# Tuning a minibinder against a LytR/AlgR family response regulator

The surface covered by the binder was a patch of helices, strand and loop that mixed positively charged side chains with small and large hydrophobic ones. It belonged to a LytR/AlgR family response regulator transcription factor from Hymenobacter, and the sequence used may represent a single domain of that protein. All structures and binding outcomes described here were computed, not measured.

Target sequence: MPLTDILWLEAYGNYVKVHTATGRLVVTDTLRRLLANELPAPAFLRVHKSYVVPLQQVERMEGNQLTVRGGQVLPLGAAFRQDFLRHWPGTAG

Starting design, a minibinder of 89 residues: NYYEEAADYNGEEMVDFTDNLIDLAKSGKISREELYLGLAAVIAFAIKVFSEKNKKLARKMAKTLRKLKDMSFPELLATLLKVYDILFN

Folding the sequences together gives this model.
């Protein structure tokens, strides 16, 4: 599966749910390991204890919430906000 | 040492540090003093996170930091879980 298909990743117990444009994959893994080994920084960033997003899929930020392609709204945690703002270009045009 | 290294962490590094600290505390693998030092590092990080955007919360965190030395192990763990939720949820 190409990395460009990923919309967001979600930690769920001992699993990671990989939400893609064509469906959802479930793998036995952690967000930490995936970010260290499979998901290139800074293209993928942790935005919450439970969520990782590809920056190119983030359509807008409103307060402490991010909207990704397809309409999903995800929380942006306080600890992750500075790093996200440093890397996310905003409404690049 | 371990806690001095945490002073320079970003959010991703700090959530991993804090997850491990919680696991060790719940499993009985660390002393009260080790939990205290780890929690102090987490609260210092929280103060940095909130210092510009939520000064009231940053001051509350500073007050909490000063009280840690008098807390029992269960009180330290409860405090750690509350700060974790504020920072990472």
């Amino acid at each position: 599966m190409p990395l460009t298909d990923i919309l967001w990743l979600e930690a769920y117990g001992n699993y990671v749910k990989v939400h893609t444009a064509t469906g959802r994959l479930v793998v036995t893994d952690t967000l930490r390991r995936l970010l260290a080994n499979e998901l290139p920084a800074p293209a993928f960033l942790r935005v919450h204890k439970s969520y990782v997003v590809p920056l190119q899929q983030v359509e807008r930020m409103e307060g402490n919430q991010l909207t990704v392609r397809g309409g999903q709204v995800l929380p942006l945690g306080a600890a992750f906000r500075q790093d996200f703002l440093r890397h996310w270009p905003g409404t690049a045009g | 040492n371990y806690y001095e290294e945490a002073a320079d962490y970003n959010g991703e590094e700090m959530v991993d540090f804090t997850d491990n600290l919680i696991d060790l505390a719940k499993s009985g693998k660390i002393s009260r003093e080790e939990l205290y030092l780890g929690l102090a590092a987490v609260i210092a990080f929280a103060i940095k996170v909130f210092s510009e955007k939520n000064k009231k919360l940053a001051r509350k965190m500073a007050k909490t930091l000063r009280k840690l030395k008098d807390m029992s192990f269960p009180e330290l763990l409860a405090t750690l879980l509350k700060v974790y939720d504020i920072l990472f949820n």

In the starting model, the binder's second helix set E12 against target L35, V15 against target F80, and D16 in a salt bridge with target R32. From its third helix, F45, V49 and F50 covered target A78 and A79. Near its C-terminus, Y84, L87, F88 and N89 reached the target's H48, K49 and the stretch from A78 to F80.

Each trial changed the working design, meaning the highest-ranked sequence up to that point, and was compared with it.

## Trial 1: F45Y

F45Y made the modelled interaction far weaker. Binder F45, in the third helix, had rested on target A79, whereas the tyrosine variant could not be placed reliably on the target. Tyrosine adds only a hydroxyl, but an alanine's methyl group cannot hydrogen bond with it, so the cost may have come from burying an unpaired polar group.

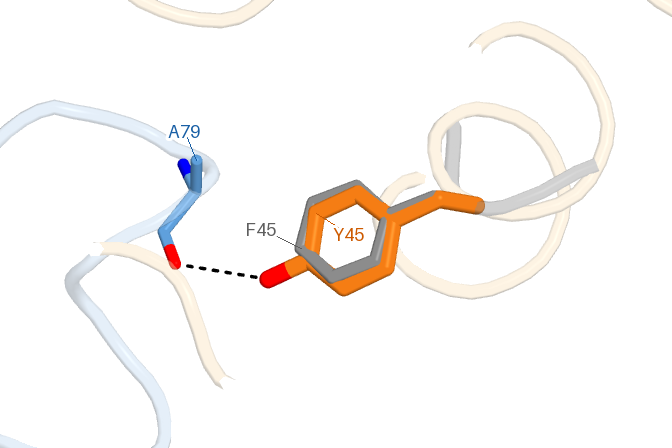
F45Y beside target A79, with the old side chain in gray, the new one in orange and the target in blue. The close-ups each come from a single predicted structure, whose polar contacts are dashed; a bond that most other predictions lack is treated as absent in the text.

## Trial 2: L87F

With L87F, predicted affinity decreased sharply. The leucine, in the binder's fifth helix, had touched target A79 while its backbone hydrogen bonded to the backbones of target A78 and A79. No dependable binding arrangement emerged for the variant. Backbone pairing needs a close approach, which a larger, rigid ring may have prevented.

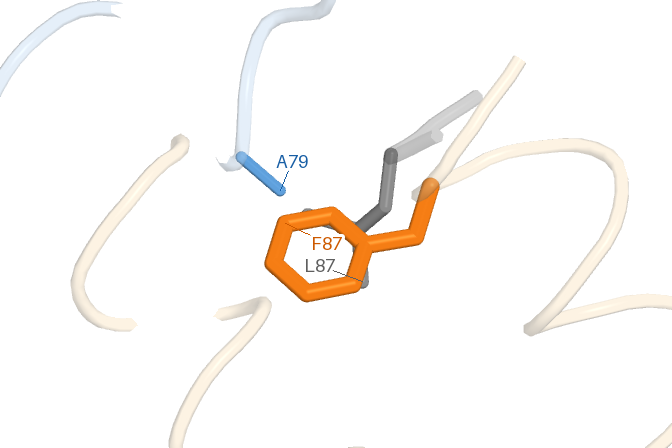
L87F next to target A79.

## Trial 3: E12L

The E12L variant ranked far lower. Binder E12 had lain against target L35, which might seem a natural partner for another leucine, yet the model lost any clear placement of the binder. Target R46 was also nearby, so the glutamate's negative charge plausibly mattered alongside its hydrocarbon stem.

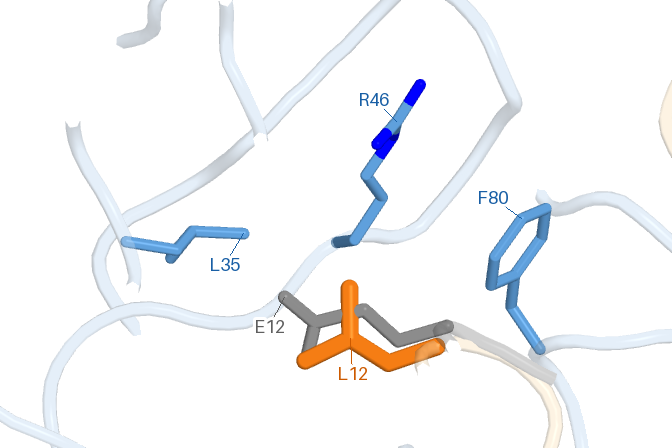
E12L with target L35, R46 and F80.

## Trial 4: V49Y

V49Y was expected to give a much weaker binder. The compact valine in the binder's third helix had sat against target A78, and with tyrosine the complex became uncertain. A long aromatic side chain probably needed more room than this spot offered.

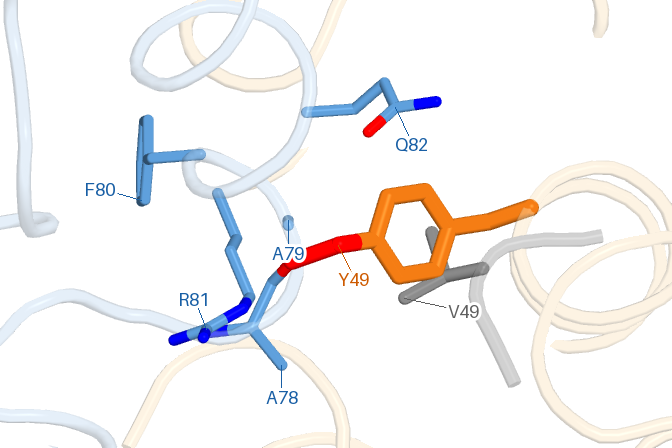
V49Y beside target A78, A79, F80, R81 and Q82.

## Trial 5: Y84F and F88Y

Together, Y84F and F88Y were predicted to make the design bind far more weakly. Binder Y84 had leaned on target K49. Binder F88 had contacted target K49, A79 and F80, and its backbone had hydrogen bonded to that of K49. The pair effectively moved a hydroxyl from one ring to the other, leaving no trustworthy model of the complex and no way to divide the blame.

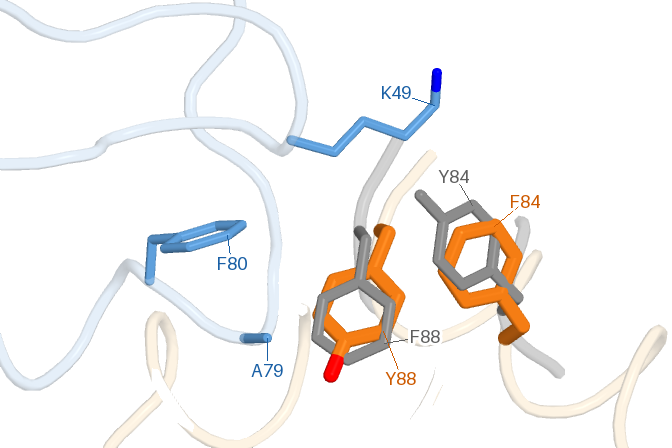
Y84F and F88Y with target K49, A79 and F80.

## Trial 6: V49P and L87F

Combining V49P with L87F greatly weakened the modelled interaction. The binder's valine had covered target A78 and its leucine target A79, but the variant found no settled position. Proline tends to disrupt helices because it lacks a backbone NH. However, L87F alone had already caused a large drop, so the proline's own effect remained unknown.

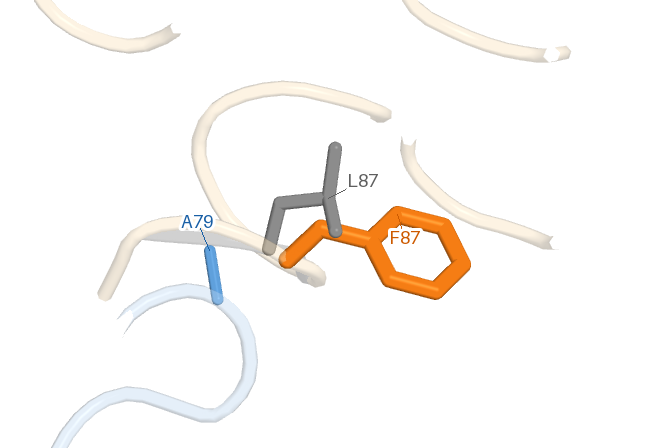
L87F, one of this trial's changes, near target A79.

## Trial 7: E12D and F50M

Predicted affinity fell steeply with E12D and F50M. Binder E12 had met target L35 and binder F50 target A78; the new contacts could not be read with confidence. Aspartate kept the charge but shortened its reach, while methionine replaced a flat ring with a flexible chain. Either or both could have been responsible.

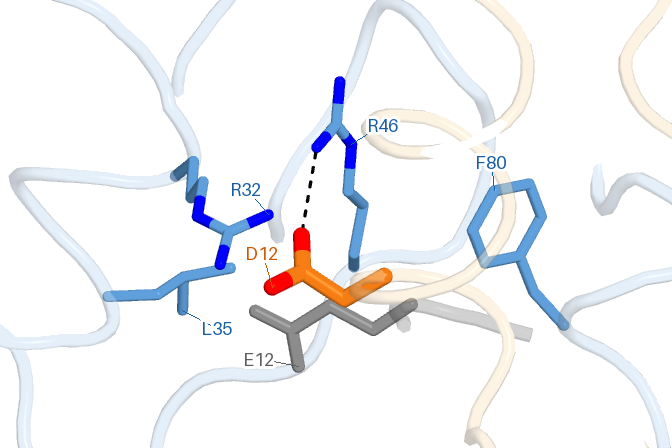
E12D among target R32, L35, R46 and F80.

## Trial 8: E12V

E12V ranked lower, though less severely than E12L had. The binder glutamate's contact with target L35 again gave way to an uncertain complex. Valine, like leucine, removed the charge near target R46, and it also suits a helix less well than glutamate. The contacts did not explain why it cost less than leucine.

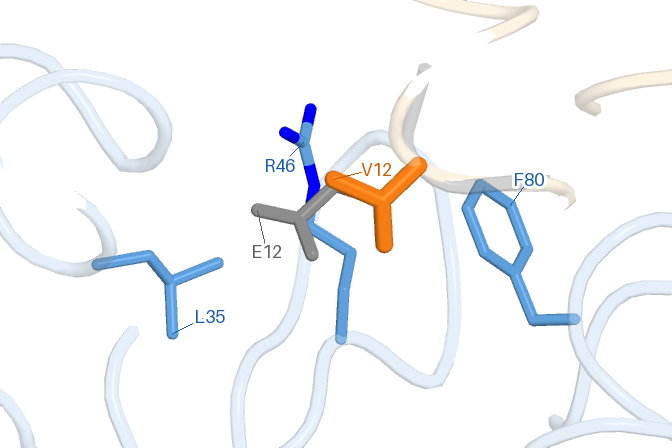
E12V alongside target L35, R46 and F80.

## Trial 9: E12Y and L87M

The design carrying E12Y and L87M was expected to be a far weaker binder. Both the binder's E12 contact with target L35 and its L87 backbone pairing with target A78 and A79 were put in doubt, since the model offered no firm placement. The changes could not be separated, although the result fitted a preference at binder position 12 for glutamate's combination of length and charge.

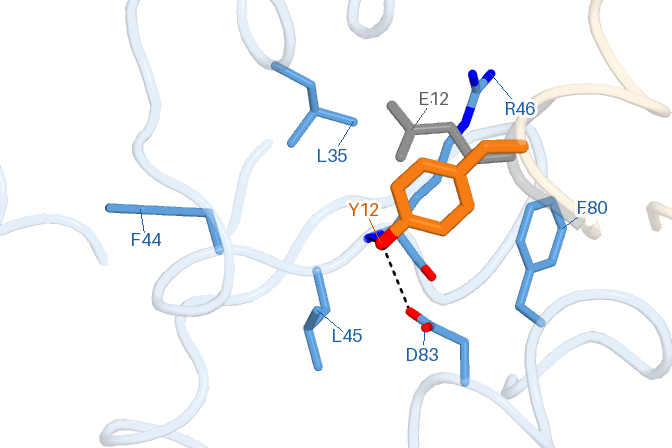
E12Y with target L35, F44, L45, R46, F80 and D83.

## Trial 10: F88H and N89H

With F88H and N89H, the design was predicted to bind much more weakly. Binder F88 had lain among target K49, A79 and F80, while the terminal N89 had hydrogen bonded to target H48 and touched K49. The variant had no reliable bound arrangement. Histidine is more polar than phenylalanine and presents its hydrogen bonding groups differently from asparagine, so either site may have suffered.

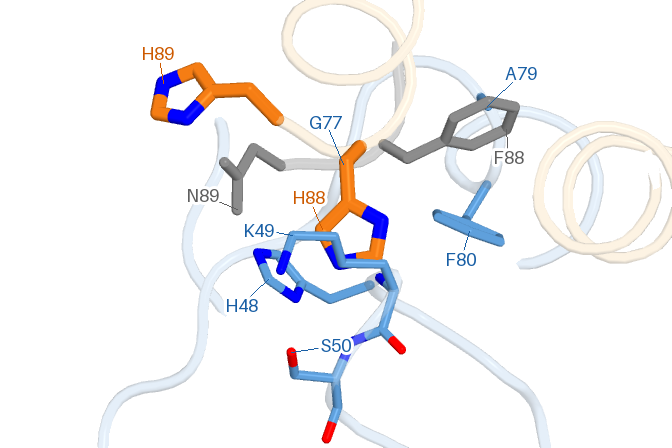
F88H and N89H, with the variant laid onto the earlier design's pose, near target H48, K49, S50, G77, A79 and F80.

## Trial 11: D16E and F88Y

D16E with F88Y decreased predicted affinity. Binder E16 kept the aspartate's contact and salt bridge with target R32. Binder Y88 still touched target K49, A79 and F80, but the backbone hydrogen bond to K49 disappeared.

Elsewhere, binder E12 gained a salt bridge with target R46 and binder N89 a hydrogen bond to target K49, while binder K53 came close to the like charge of target R81. The lost backbone bond and that repulsion may have outweighed the gains, but neither change was tested alone.

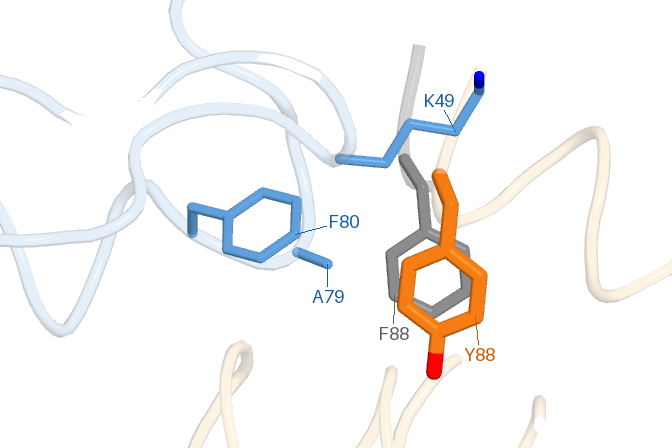
F88Y against target K49, A79 and F80.

## Trial 12: F88L

F88L left the modelled interaction far weaker. The binder's phenylalanine had spanned target K49, A79 and F80, whereas the leucine variant could not be positioned with confidence. Hydrophobicity alone was apparently insufficient. Taken with the tyrosine and histidine variants, this suggested a preference for a broad, nonpolar ring.

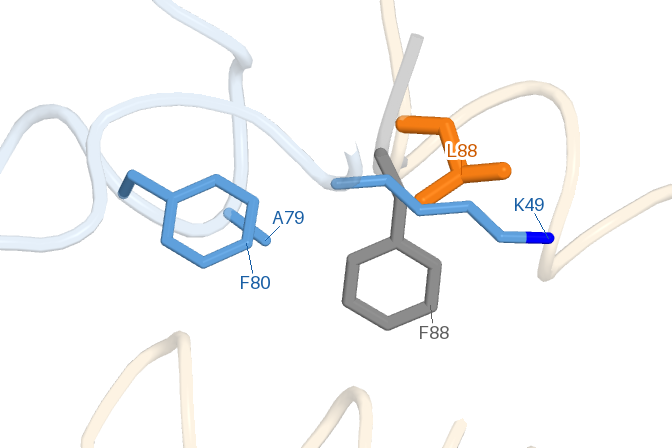
F88L near target K49, A79 and F80.

## Trial 13: K53Q

K53Q increased predicted affinity and became the working design. The lysine, in the binder's third helix, had made no consistent contact with the target, but glutamine hydrogen bonded to the backbone of target A78. The change also removed a positive charge near target R81. The new bond and reduced repulsion could both have helped.

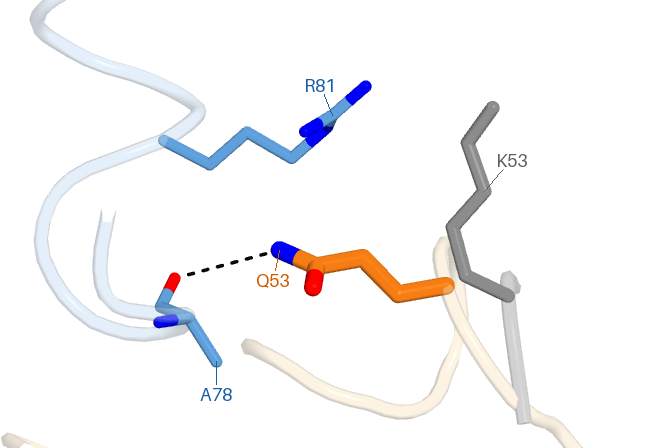
K53Q with target A78 and R81.

## Trial 14: Y84H

Y84H ranked lower than the working design and was not kept. Binder Y84 had rested against target K49, which the smaller histidine only grazed. A salt bridge from binder E12 to target R46 and a hydrogen bond from binder N89 to target K49 appeared, but evidently did not compensate. The larger ring probably covered the lysine's hydrocarbon chain better.

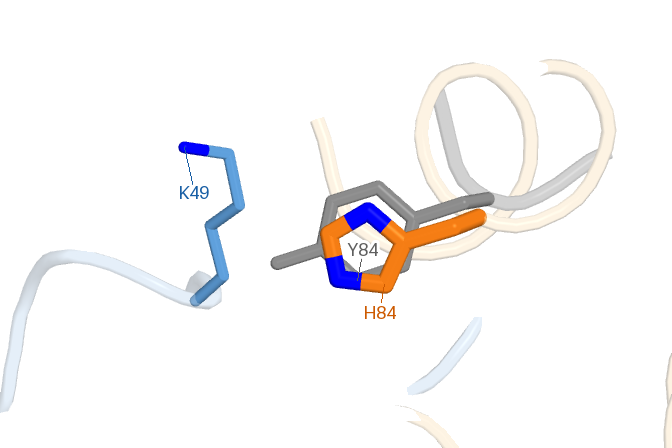
Y84H beside target K49.

## Trial 15: N20D

Adding N20D made the modelled interaction stronger, and the change was carried forward alongside K53Q. Binder N20 had lacked a lasting target contact, whereas aspartate formed a salt bridge with target R32. Lying one helical turn from binder D16, it gave that arginine another acidic partner with almost no change in size, which probably accounted for the gain.

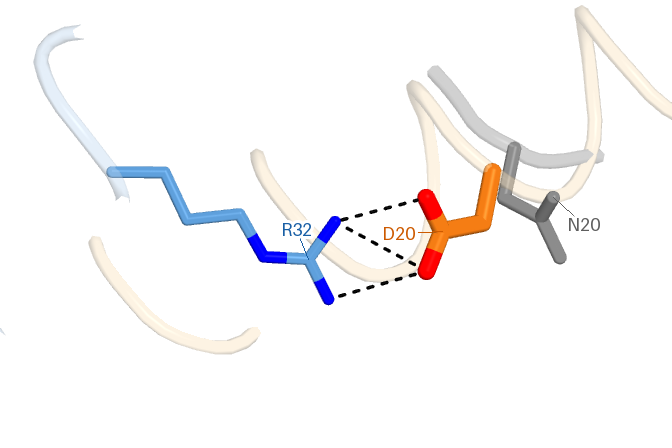
N20D next to target R32.

## Trial 16: N54D and I86L

With N54D and I86L, the design was predicted to bind more tightly, and both changes were kept. Binder position 54, in a loop, had no regular target contact before or after, and position 86, in the fifth helix, only brushed target A78 with either side chain. Neighboring binder L87 regained the backbone hydrogen bond to target A78 seen in the starting model. Leucine's greater helix preference or the added negative charge may have helped, but the contacts did not single out a cause.

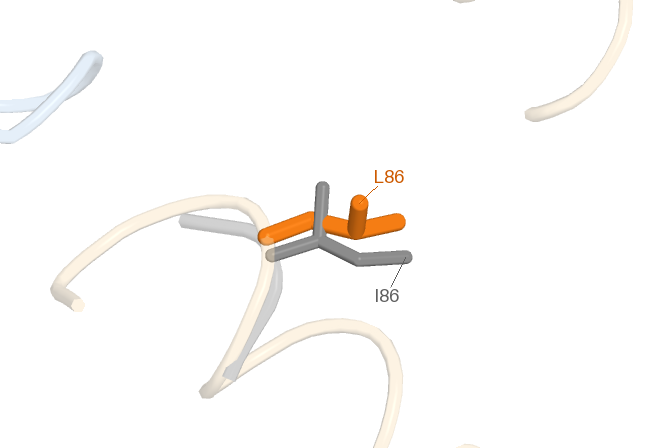
I86L, with no target residue close enough to be drawn.

## The resulting design

The best design carried N20D, K53Q, N54D and I86L. It ranked far higher than the starting design, and its interface was predicted with confidence.

Final sequence: NYYEEAADYNGEEMVDFTDDLIDLAKSGKISREELYLGLAAVIAFAIKVFSEQDKKLARKMAKTLRKLKDMSFPELLATLLKVYDLLFN

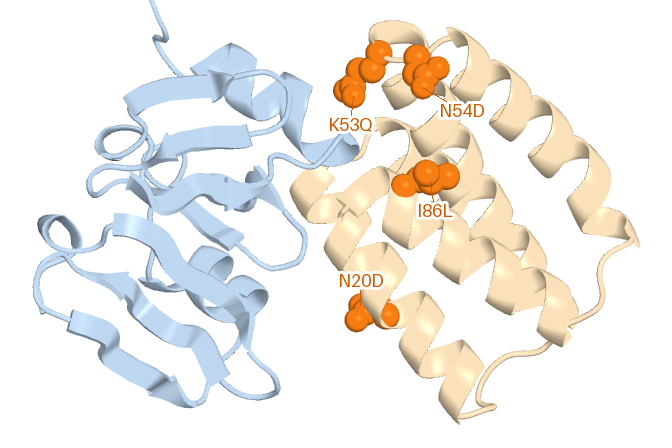
The whole final complex, with the target in pale blue, the binder in pale orange and side chains that differ from the start as orange spheres.

## What this target wants from a binder

The predictions favored acidic side chains facing the target's arginines. In the final model, binder D16 formed salt bridges with target R32 and R46, binder D20 also paired with R32, and binder E12 lay against target L35 and R46. Near target R81, neutral glutamine at binder position 53 was preferred to lysine and bonded to the backbone of target A78.

Around target A78, A79 and F80, the models favored closely fitted nonpolar side chains, supplied by binder F45, V49, L87 and F88, with F50 and the untested V15 also in contact. The binder's C-terminal end added backbone hydrogen bonds from L87 and F88, a tyrosine at 84 against target K49, and a hydrogen bond from N89 to target H48.

Changes to avoid, according to the predictions, were hydrophobic replacements for binder E12, a hydroxyl on F45, aromatic bulk at V49 or L87, and smaller side chains at Y84 or F88. The favored approach was to preserve that core and add complementary polar contacts at its edges.